# Designing a Minibinder Against a MarR Family Regulator from Weissella

The target was a MarR family transcriptional regulator from Weissella, possibly only one domain of the full protein. MarR proteins are typically DNA-binding regulators that work as dimers.

Target sequence: MAASEEASFEQINEALVNVFNNVVWIEEASLRESKFNDITIKDMHTIAAISMYETRTASQVAEMVHLTPSAMTSVIDKLVKKGYVERHRDDNDRRVVHLALTHNGRTVFRAHEAFHRGMAHSLFDSLSDDETEAVKKAVLNLQEYLHELIQF

The site lay mostly on helices. One long stretch, from His103 to Ser122, supplied a basic patch (His103, Arg106, Arg110), then small alanines (Ala111, Ala114), then Arg117 and Gly118. Beside it sat Ile26, Ser30 and Glu33, the loop residues Ser34 to Phe36, and Tyr53. Asp125 added a negative charge at the far end.

The binder was a 94-residue minibinder.

Starting design: SEEKQEEIKKLMEELLEVGKDRGDPAMNQLKPVGRPGLSTSSKIAQLEGAEKFLEEEIADEDTSEKDKEVLRKQLELVREMLEIARKMKEEEEQ

In silico complex, binder last:
């Protein structure tokens, strides 16, 4: 009984590792084969954190992707030069600078969203309502655990 | 069925040919849908993601009319593939 539970846990653990590795590989291959092959997977995740639907500052994005302010400035400068990101000063407070995506940045964002939406939907495929709720809870538990670790 | 999978393969080839000059990552990611080894459920998930991508690209004001012509044709092909894949899934569930 305990050994069977340990084997099941090991299977889940191995699957999680493979999921992370495979997501990275697929996204890197997708960029490499595209017209957006001048950006990295890390750049794509920065573009995703900026979002085409939100109004975020460089500081807010840096927090989301776990970069120092100086590192984020360097990343944003690169993405602006490459034509994916724009800076806009706030109309009401010129000390505030918001980030926005260009058309190319929005296309990259949409491609990222399409992949992750498909992956999230596949997670719930053929599950009952009760099974779906249990999986959702497990995913949110993992998210909270990782969030706590990041704060150190 | 084998016949439906061959239909999807032909539609996928046409989709990639129509958009060959755009180099969209979302369309390149769709390539496995043309292969028989990908499950029907995974085909549907991939195609639904591509449909959303194409709809949003077409709706973007900065997308040129020339590009929109290509995207609309790709969207039509994705929707045809979705119809076929959904029929395949219904057949598998019977």
């Amino acid at each position: 009984m305990a050994a069977s539970e340990e084997a099941s846990f090991e299977q889940i653990n191995e699957a999680l590792v493979n999921v992370f590795n495979n997501v990275v590989w697929i996204e890197e291959a997708s960029l490499r084969e595209s017209k957006f092959n001048d950006i990295t997977i890390k750049d794509m995740h920065t573009i995703a954190a900026i979002s085409m639907y939100e109004t975020r500052t460089a500081s807010q994005v840096a927090e989301m992707v776990h970069l120092t302010p100086s590192a984020m400035t360097s990343v944003i400068d690169k993405l602006v030069k490459k034509g994916y990101v724009e800076r806009h000063r706030d109309d009401n407070d010129r000390r505030v600078v918001h980030l926005a995506l260009t058309h190319n940045g929005r296309t990259v964002f949409r491609a990222h969203e399409a992949f992750h939406r498909g992956m999230a939907h596949s997670l719930f495929d053929s599950l009952s309502d009760d099974e779906t709720e249990a999986v959702k809870k497990a995913v949110l538990n993992l998210q909270e655990y990782l969030h706590e670790l990041i704060q150190f | 069925s084998e016949e439906k999978q061959e239909e999807i393969k032909k539609l996928m080839e046409e989709l990639l040919e129509v958009g060959k000059d755009r180099g969209d990552p979302a369309m390149n990611q769709l390539k496995p849908v043309g292969r028989p080894g990908l499950s029907t459920s995974s085909k549907i998930a991939q195609l639904e993601g591509a449909e959303k991508f194409l709809e949003e690209e077409i709706a973007d004001e900065d997308t040129s009319e020339k590009d929109k012509e290509v995207l609309r044709k790709q969207l039509e092909l994705v929707r045809e593939m979705l119809e076929i894949a959904r029929k395949m899934k219904e057949e598998e569930e019977q």

In the starting model, a loop around Pro25 and the beginning of helix 2 faced Ser30 to Phe36 of the target. Helix 3 ran along the long target helix, and the acidic loop after it, with Asp60 and Asp62, reached the basic patch. The structures and the binding effects discussed here were all computed; none was measured in a laboratory.

Each variant was compared with the working design, meaning the best design up to that point.

## Variant 1: Gly49→Ser

The first mutation changed Gly49, in the binder's helix 3, to serine. The calculation favored it, and Ser49 was carried forward into the working design.

Gly49 had hardly met the target, coming only marginally near Ala114. Ser49 hydrogen-bonded the backbone of Ala114, and both its backbone and its side chain hydrogen-bonded Arg117, which it also packed against. Nearby, Ser39 and Ser42 gained hydrogen bonds to Asp125, and Gln46 gained one to the backbone of Gly118, while Gly23 lost its backbone pairing with Lys35. A likely reason for the gain is that serine brought a small polar group where glycine had no side chain at all.

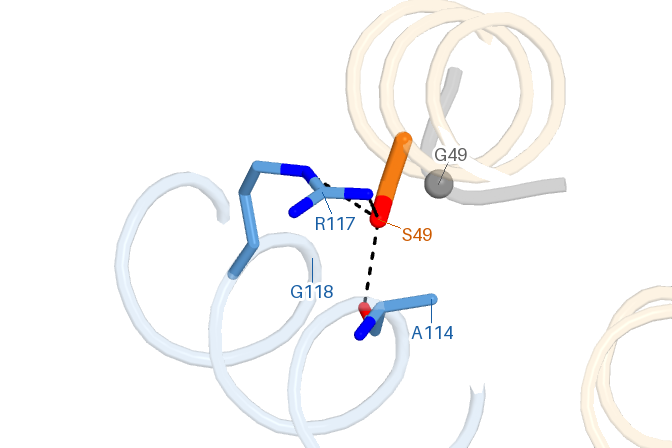
Close-up of Gly49→Ser, with the old side chain in gray, the new one in orange, and target residues Ala114, Arg117 and Gly118 in blue. In every panel, a dashed line is a polar contact in that particular model; the text goes by what most predictions agree on, which may be fewer bonds.

## Variant 2: Asp60→Glu

Next, Asp60, in the loop after helix 3, became glutamate. The modelled interaction got weaker, so Asp60 stayed.

Asp60 formed salt bridges with the target's Arg106 and Arg110 and packed on His103 and Arg110. Glu60 kept both salt bridges but lost the packing on Arg110, and the binder's Glu56 now sat close to the target's Glu113, a like charge. The charge itself was unchanged, so the extra length of glutamate probably suited this spot less well.

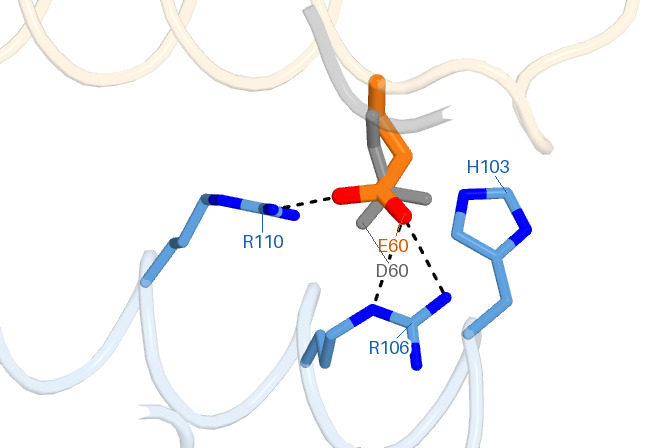
Close-up of Asp60→Glu, with target residues His103, Arg106 and Arg110.

## Variant 3: Ala26→Tyr

This mutation put a tyrosine in place of Ala26, in the loop before helix 2. It was predicted to be advantageous, and Tyr26 joined Ser49 in the working design.

Ala26 had packed on the target's Ala111 alone; Tyr26 covered both Ala111 and Ala114. Around it, Gly23 regained its backbone hydrogen bond with Lys35, Asn28 hydrogen-bonded Glu33, and Gln29 packed on Ile26. Arg22 no longer crowded Lys35, another positive charge. Against that, Pro25 lost its packing on Ser34, and Gln46 lost a hydrogen bond to Ser122. The larger aromatic surface plausibly explains the gain, since small alanines leave room for a big side chain.

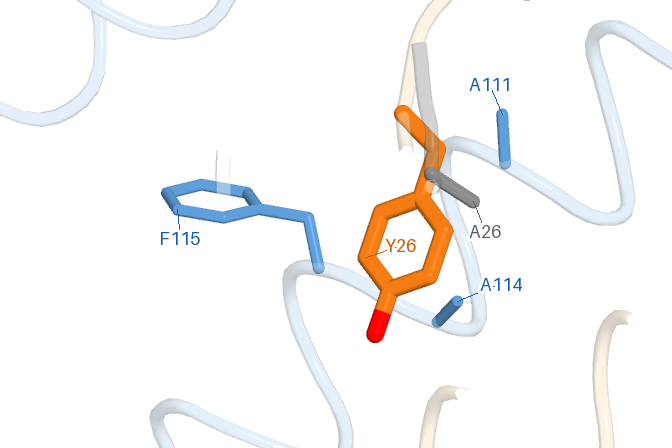
Close-up of Ala26→Tyr, with target residues Ala111, Ala114 and Phe115.

## Variant 4: Asp60→Glu

Asp60→Glu was then modelled again, this time with Tyr26 present. It was disfavored by the calculation once more, and the working design kept aspartate.

Here Glu60 preserved everything Asp60 had done directly: the packing on His103 and Arg110 and the salt bridges to Arg106 and Arg110. The losses were in its neighbors. Glu56 lost its hydrogen bond to Tyr53, Glu57 its packing on Arg110, and Thr63 its hydrogen bond to His103. The longer side chain may have disturbed the surrounding fit, though the contacts cannot prove it.

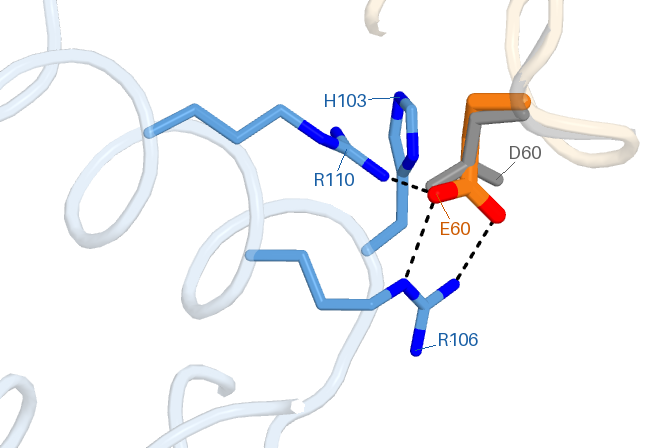
Close-up of Asp60→Glu in the design carrying Tyr26, with target residues His103, Arg106 and Arg110.

## Variant 5: Ser42→Lys

Ser42, near the start of helix 3, was replaced by lysine. The change was predicted to be tolerated, leaving the interaction about as strong as before, and it was not carried forward.

Ser42 had hydrogen-bonded the target's Asp125. Lys42 made a salt bridge with that same residue and packed on it and on Ser122, while the binder's Ala45 came to pack on His121. Opposite charges suit each other, yet the added contacts brought no clear predicted benefit, and the model doesn't show why.

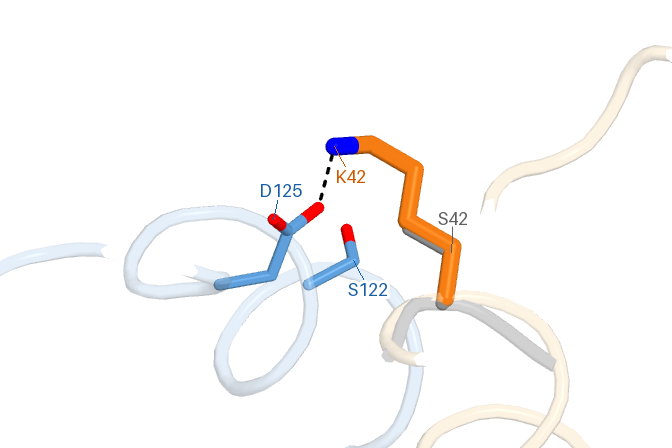
Close-up of Ser42→Lys, with target residues Ser122 and Asp125.

## Variant 6: Asp60→Leu

Asp60 was changed again, now to leucine. This was predicted to be severely damaging, and aspartate remained.

The model no longer placed the binder reliably on the target, so no contacts for Leu60 can be read from it. What was removed is clear enough: the negative charge that had paired with Arg106 and Arg110. An uncharged, greasy side chain cannot replace those salt bridges, which is the likeliest reason for the collapse.

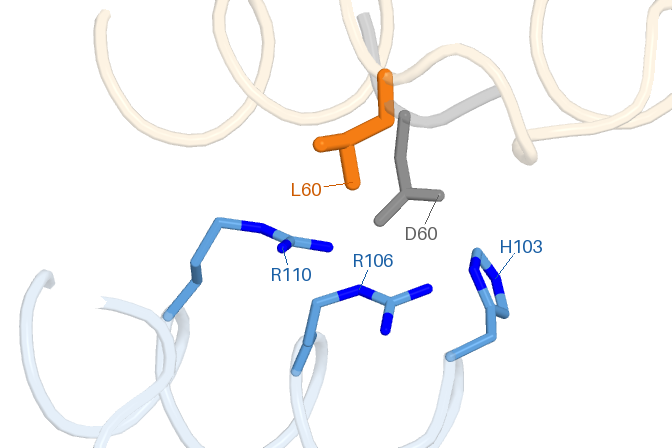
Close-up of Asp60→Leu, with target residues His103, Arg106 and Arg110.

## Variant 7: Gln46→Met

In the middle of helix 3, Gln46 became methionine. The calculation saw almost no difference, and the working design stayed as it was.

Gln46 had hydrogen-bonded the backbone of Gly118. Met46 held no lasting contact with the target, and Ser42 also lost its hydrogen bond to Asp125. Since the prediction hardly moved, neither hydrogen bond appears to have carried much weight.

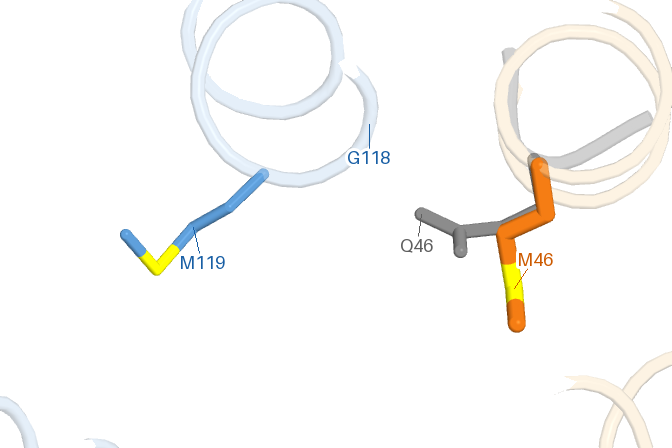
Close-up of Gln46→Met, with target residues Gly118 and Met119.

## Variant 8: Tyr26→Thr

Tyr26, introduced earlier, was exchanged for threonine. The modelled interaction became weaker, and tyrosine was kept.

Where Tyr26 had packed on Ala111 and Ala114, Thr26 only grazed them. Asn28 lost its hydrogen bond to Glu33, Gln29 its packing on Ile26, and Ser39 its hydrogen bond to Asp125. Arg22 again sat near Lys35, although Pro25 gained packing on Ser30 and Ser34. Threonine is smaller and has no aromatic ring, so it probably covered too little of the alanine surface.

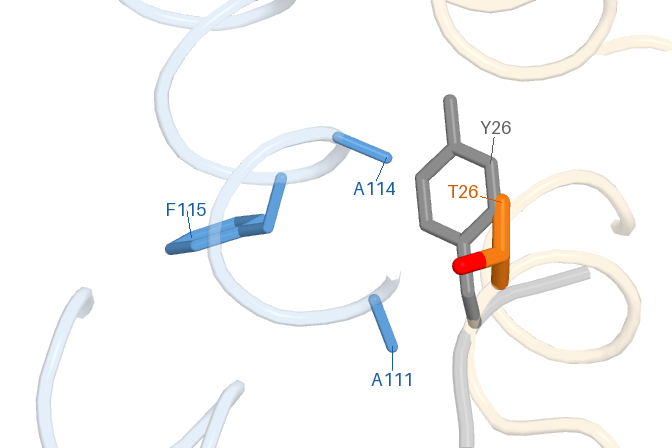
Close-up of Tyr26→Thr, with target residues Ala111, Ala114 and Phe115.

## Variant 9: Glu57→Pro

Glu57, toward the end of helix 3, was switched to proline. The calculation strongly disfavored it, and Glu57 stayed in place.

Glu57 had hydrogen-bonded Thr107, formed a salt bridge with Arg110 and packed on both. Pro57 kept only some packing on Arg110. Glu56 picked up a salt bridge with Arg110 but also moved close to the like-charged Glu113, and Asp60 lost its packing on His103 and Arg110. Proline both removes the charge and tends to disrupt a helix, and this variant cannot say which mattered more.

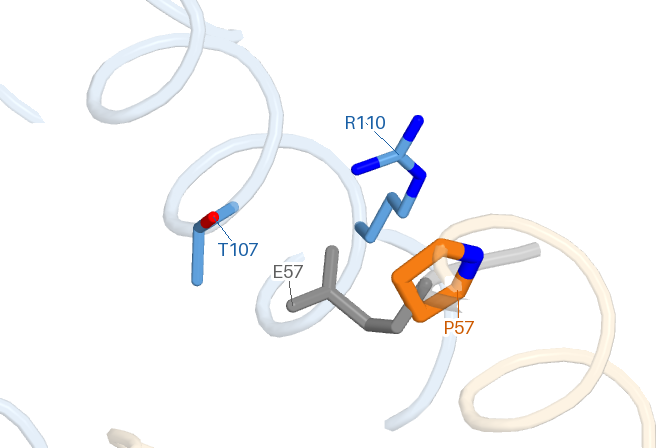
Close-up of Glu57→Pro, with target residues Thr107 and Arg110.

## Variant 10: Ser39→Ala

Ser39, in the loop leading into helix 3, was trimmed to alanine. Predicted binding was essentially unchanged, and serine was retained.

Ser39 had hydrogen-bonded Asp125, whereas Ala39 was only marginally near it. Alanine cannot make that side-chain hydrogen bond, so the bond seems to have been dispensable. Ser41 and Ser42 also reached Asp125 in the working design, which may be why.

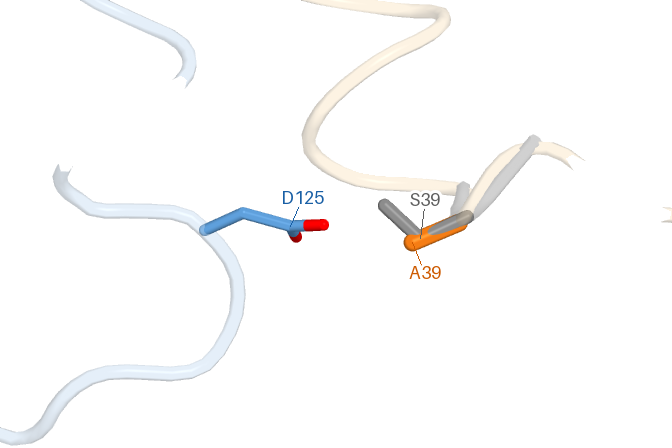
Close-up of Ser39→Ala, with target residue Asp125.

## Variant 11: Phe53→Gln

In the second half of helix 3, Phe53 was replaced by glutamine. The mutation was predicted to be highly damaging, and the phenylalanine was kept.

Oddly, Gln53 packed on the same three target residues as Phe53: Arg110, Ala111 and Ala114. Tyr26 lost its packing on Ala114 and Ser42 its hydrogen bond to Asp125, while Glu57 gained a hydrogen bond to His103 and Ser41 packed on Asp125. The list of contacts therefore doesn't account for so large a drop. One inference is that a polar side chain is a poor substitute for an aromatic one against the alanines.

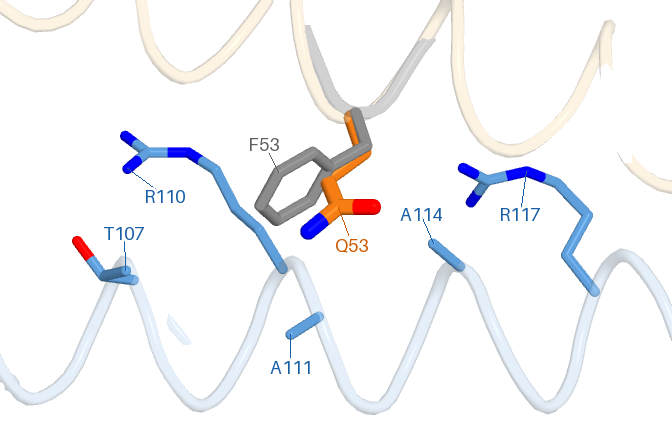
Close-up of Phe53→Gln, with target residues Thr107, Arg110, Ala111, Ala114 and Arg117.

## Variant 12: Ser39→Lys

Position 39 was revisited, with lysine in place of serine. The calculation rated the variant about level with the working design, which did not change.

The hydrogen bond from Ser39 to Asp125 gave way to a salt bridge from Lys39. Meanwhile Ser42 lost its own hydrogen bond to Asp125, and Ser49 its packing on Arg117. The favorable charge pairing may have been offset by these losses.

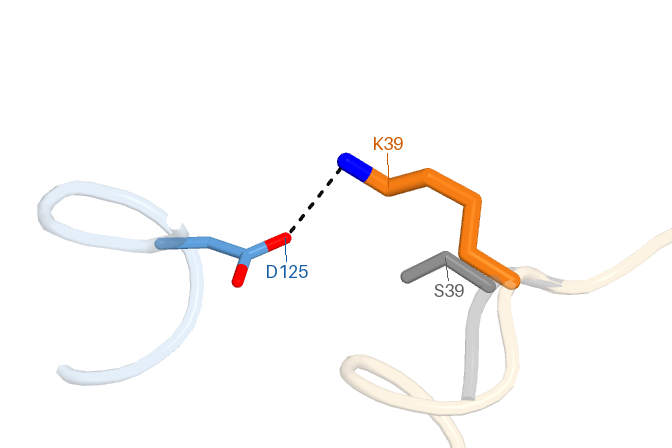
Close-up of Ser39→Lys, with target residue Asp125.

## Variant 13: Lys52→Tyr

Lys52, about one helical turn after Ser49, became tyrosine. The modelled interaction weakened, and lysine was kept.

Lys52 had packed on Arg117 despite their matching positive charges. Tyr52 relieved that clash of charge and packed on Glu113, Ala114 and Arg117. However, Ser49 lost both its hydrogen bonds to Arg117, and Ser42 lost the one to Asp125. The bulky ring perhaps cost more around Ser49 than its own packing returned.

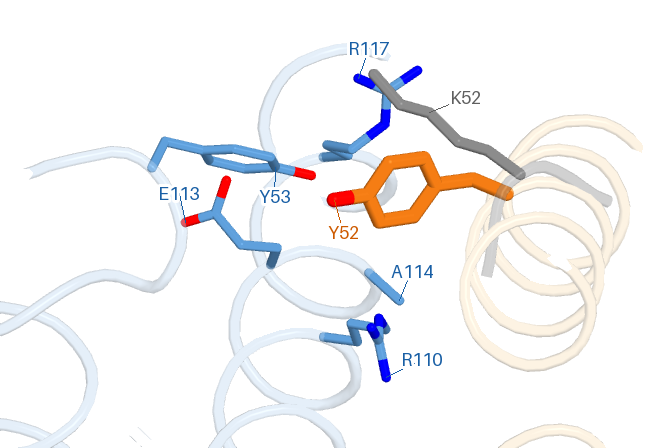
Close-up of Lys52→Tyr, with target residues Tyr53, Arg110, Glu113, Ala114 and Arg117.

## Variant 14: Glu56→Asp

Glu56, also in helix 3, was shortened to aspartate. This was predicted to be tolerated with no real change, and glutamate remained.

Glu56 had hydrogen-bonded the target's Tyr53. Asp56 lost that bond and made only faint contact with Arg110, probably because its side chain is shorter. The bond to Tyr53 thus seems to have contributed little by itself.

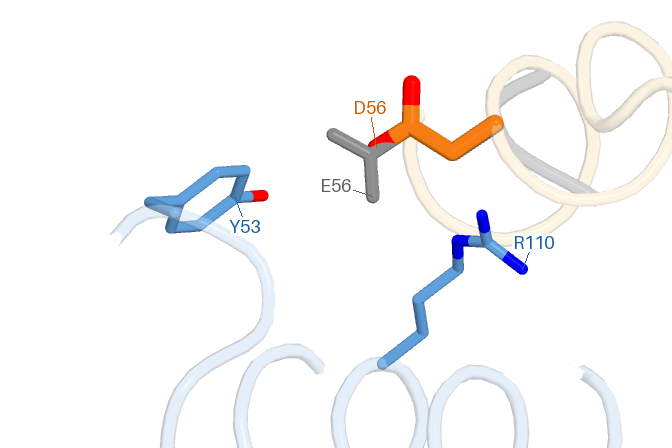
Close-up of Glu56→Asp, with target residues Tyr53 and Arg110.

## Variant 15: Ser49→Gly

Ser49 was returned to the original glycine, with Tyr26 still present. The modelled interaction became far weaker, so serine stayed.

Gone were the hydrogen bonds to Arg117 and to the backbone of Ala114, along with the packing on Arg117. Ser39 and Ser42 lost their hydrogen bonds to Asp125, and Phe53 exchanged packing on Ala114 for packing on Thr107. Glycine has no side chain to offer, which fits the loss.

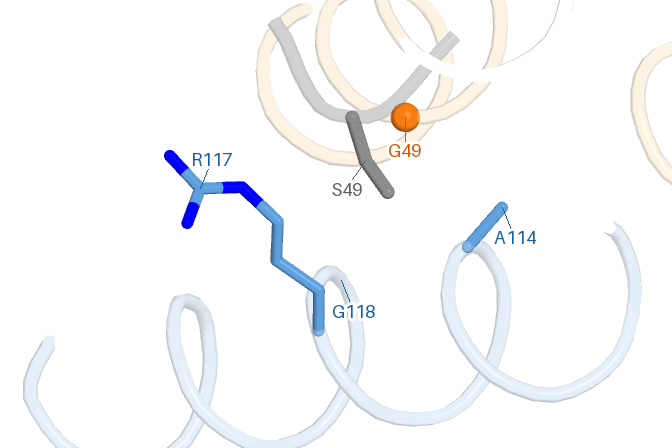
Close-up of Ser49→Gly, with target residues Ala114, Arg117 and Gly118.

## Variant 16: Ser39→Phe

Ser39 was changed to phenylalanine. Predicted binding stayed about the same, and the working design kept serine.

The hydrogen bond to Asp125 disappeared, and Phe39 scarcely contacted that residue. An aromatic ring offers nothing obvious to a negative charge, but losing the bond again cost little.

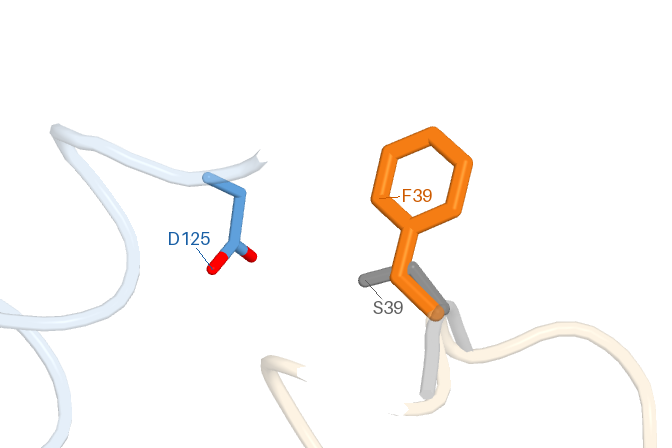
Close-up of Ser39→Phe, with target residue Asp125.

## The best design and what this target wants

The best design overall carried two mutations, Gly49→Ser and Ala26→Tyr, and its modelled interaction was far stronger than that of the starting design.

Final design: SEEKQEEIKKLMEELLEVGKDRGDPYMNQLKPVGRPGLSTSSKIAQLESAEKFLEEEIADEDTSEKDKEVLRKQLELVREMLEIARKMKEEEEQ

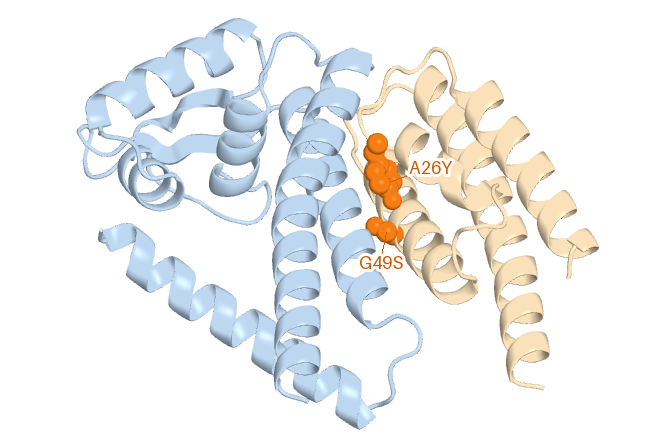
The whole final complex, with the target in pale blue, the binder in pale orange, and the side chains that differ from the start as orange spheres.

The predictions favored a binder that met three features of this target. The first was the basic patch. Position 60 called for aspartate: glutamate was worse in both backgrounds, and leucine was far worse. Position 57 did well with glutamate facing Thr107 and Arg110, though proline was the only alternative tried, so the need for charge there was not separated from the need for an intact helix.

The second was the alanine surface at Ala111 and Ala114. Position 26 favored a large aromatic, with tyrosine ahead of both alanine and threonine. Position 53 favored phenylalanine over glutamine, even though the contacts looked alike.

The third was the stretch from Ala114 to Arg117. Position 49 favored serine over glycine in both backgrounds. At neighboring position 52, lysine was preferred to tyrosine, so bulk there looks risky.

The edge near Asp125 was forgiving. Position 39 accepted serine, alanine, lysine or phenylalanine, and position 42 accepted serine or lysine. Gln46→Met and Glu56→Asp also changed little. Hydrogen bonds and salt bridges at these places looked attractive but moved the prediction hardly at all.

For a new binder, the predictions favor settling the acidic, aromatic and serine positions first, and avoiding greasy residues opposite the arginines, polar replacements for the phenylalanine at position 53, and proline within helix 3. Other contacting residues, such as Pro25, Gln29 and Asp62, were never varied, so their importance remains open.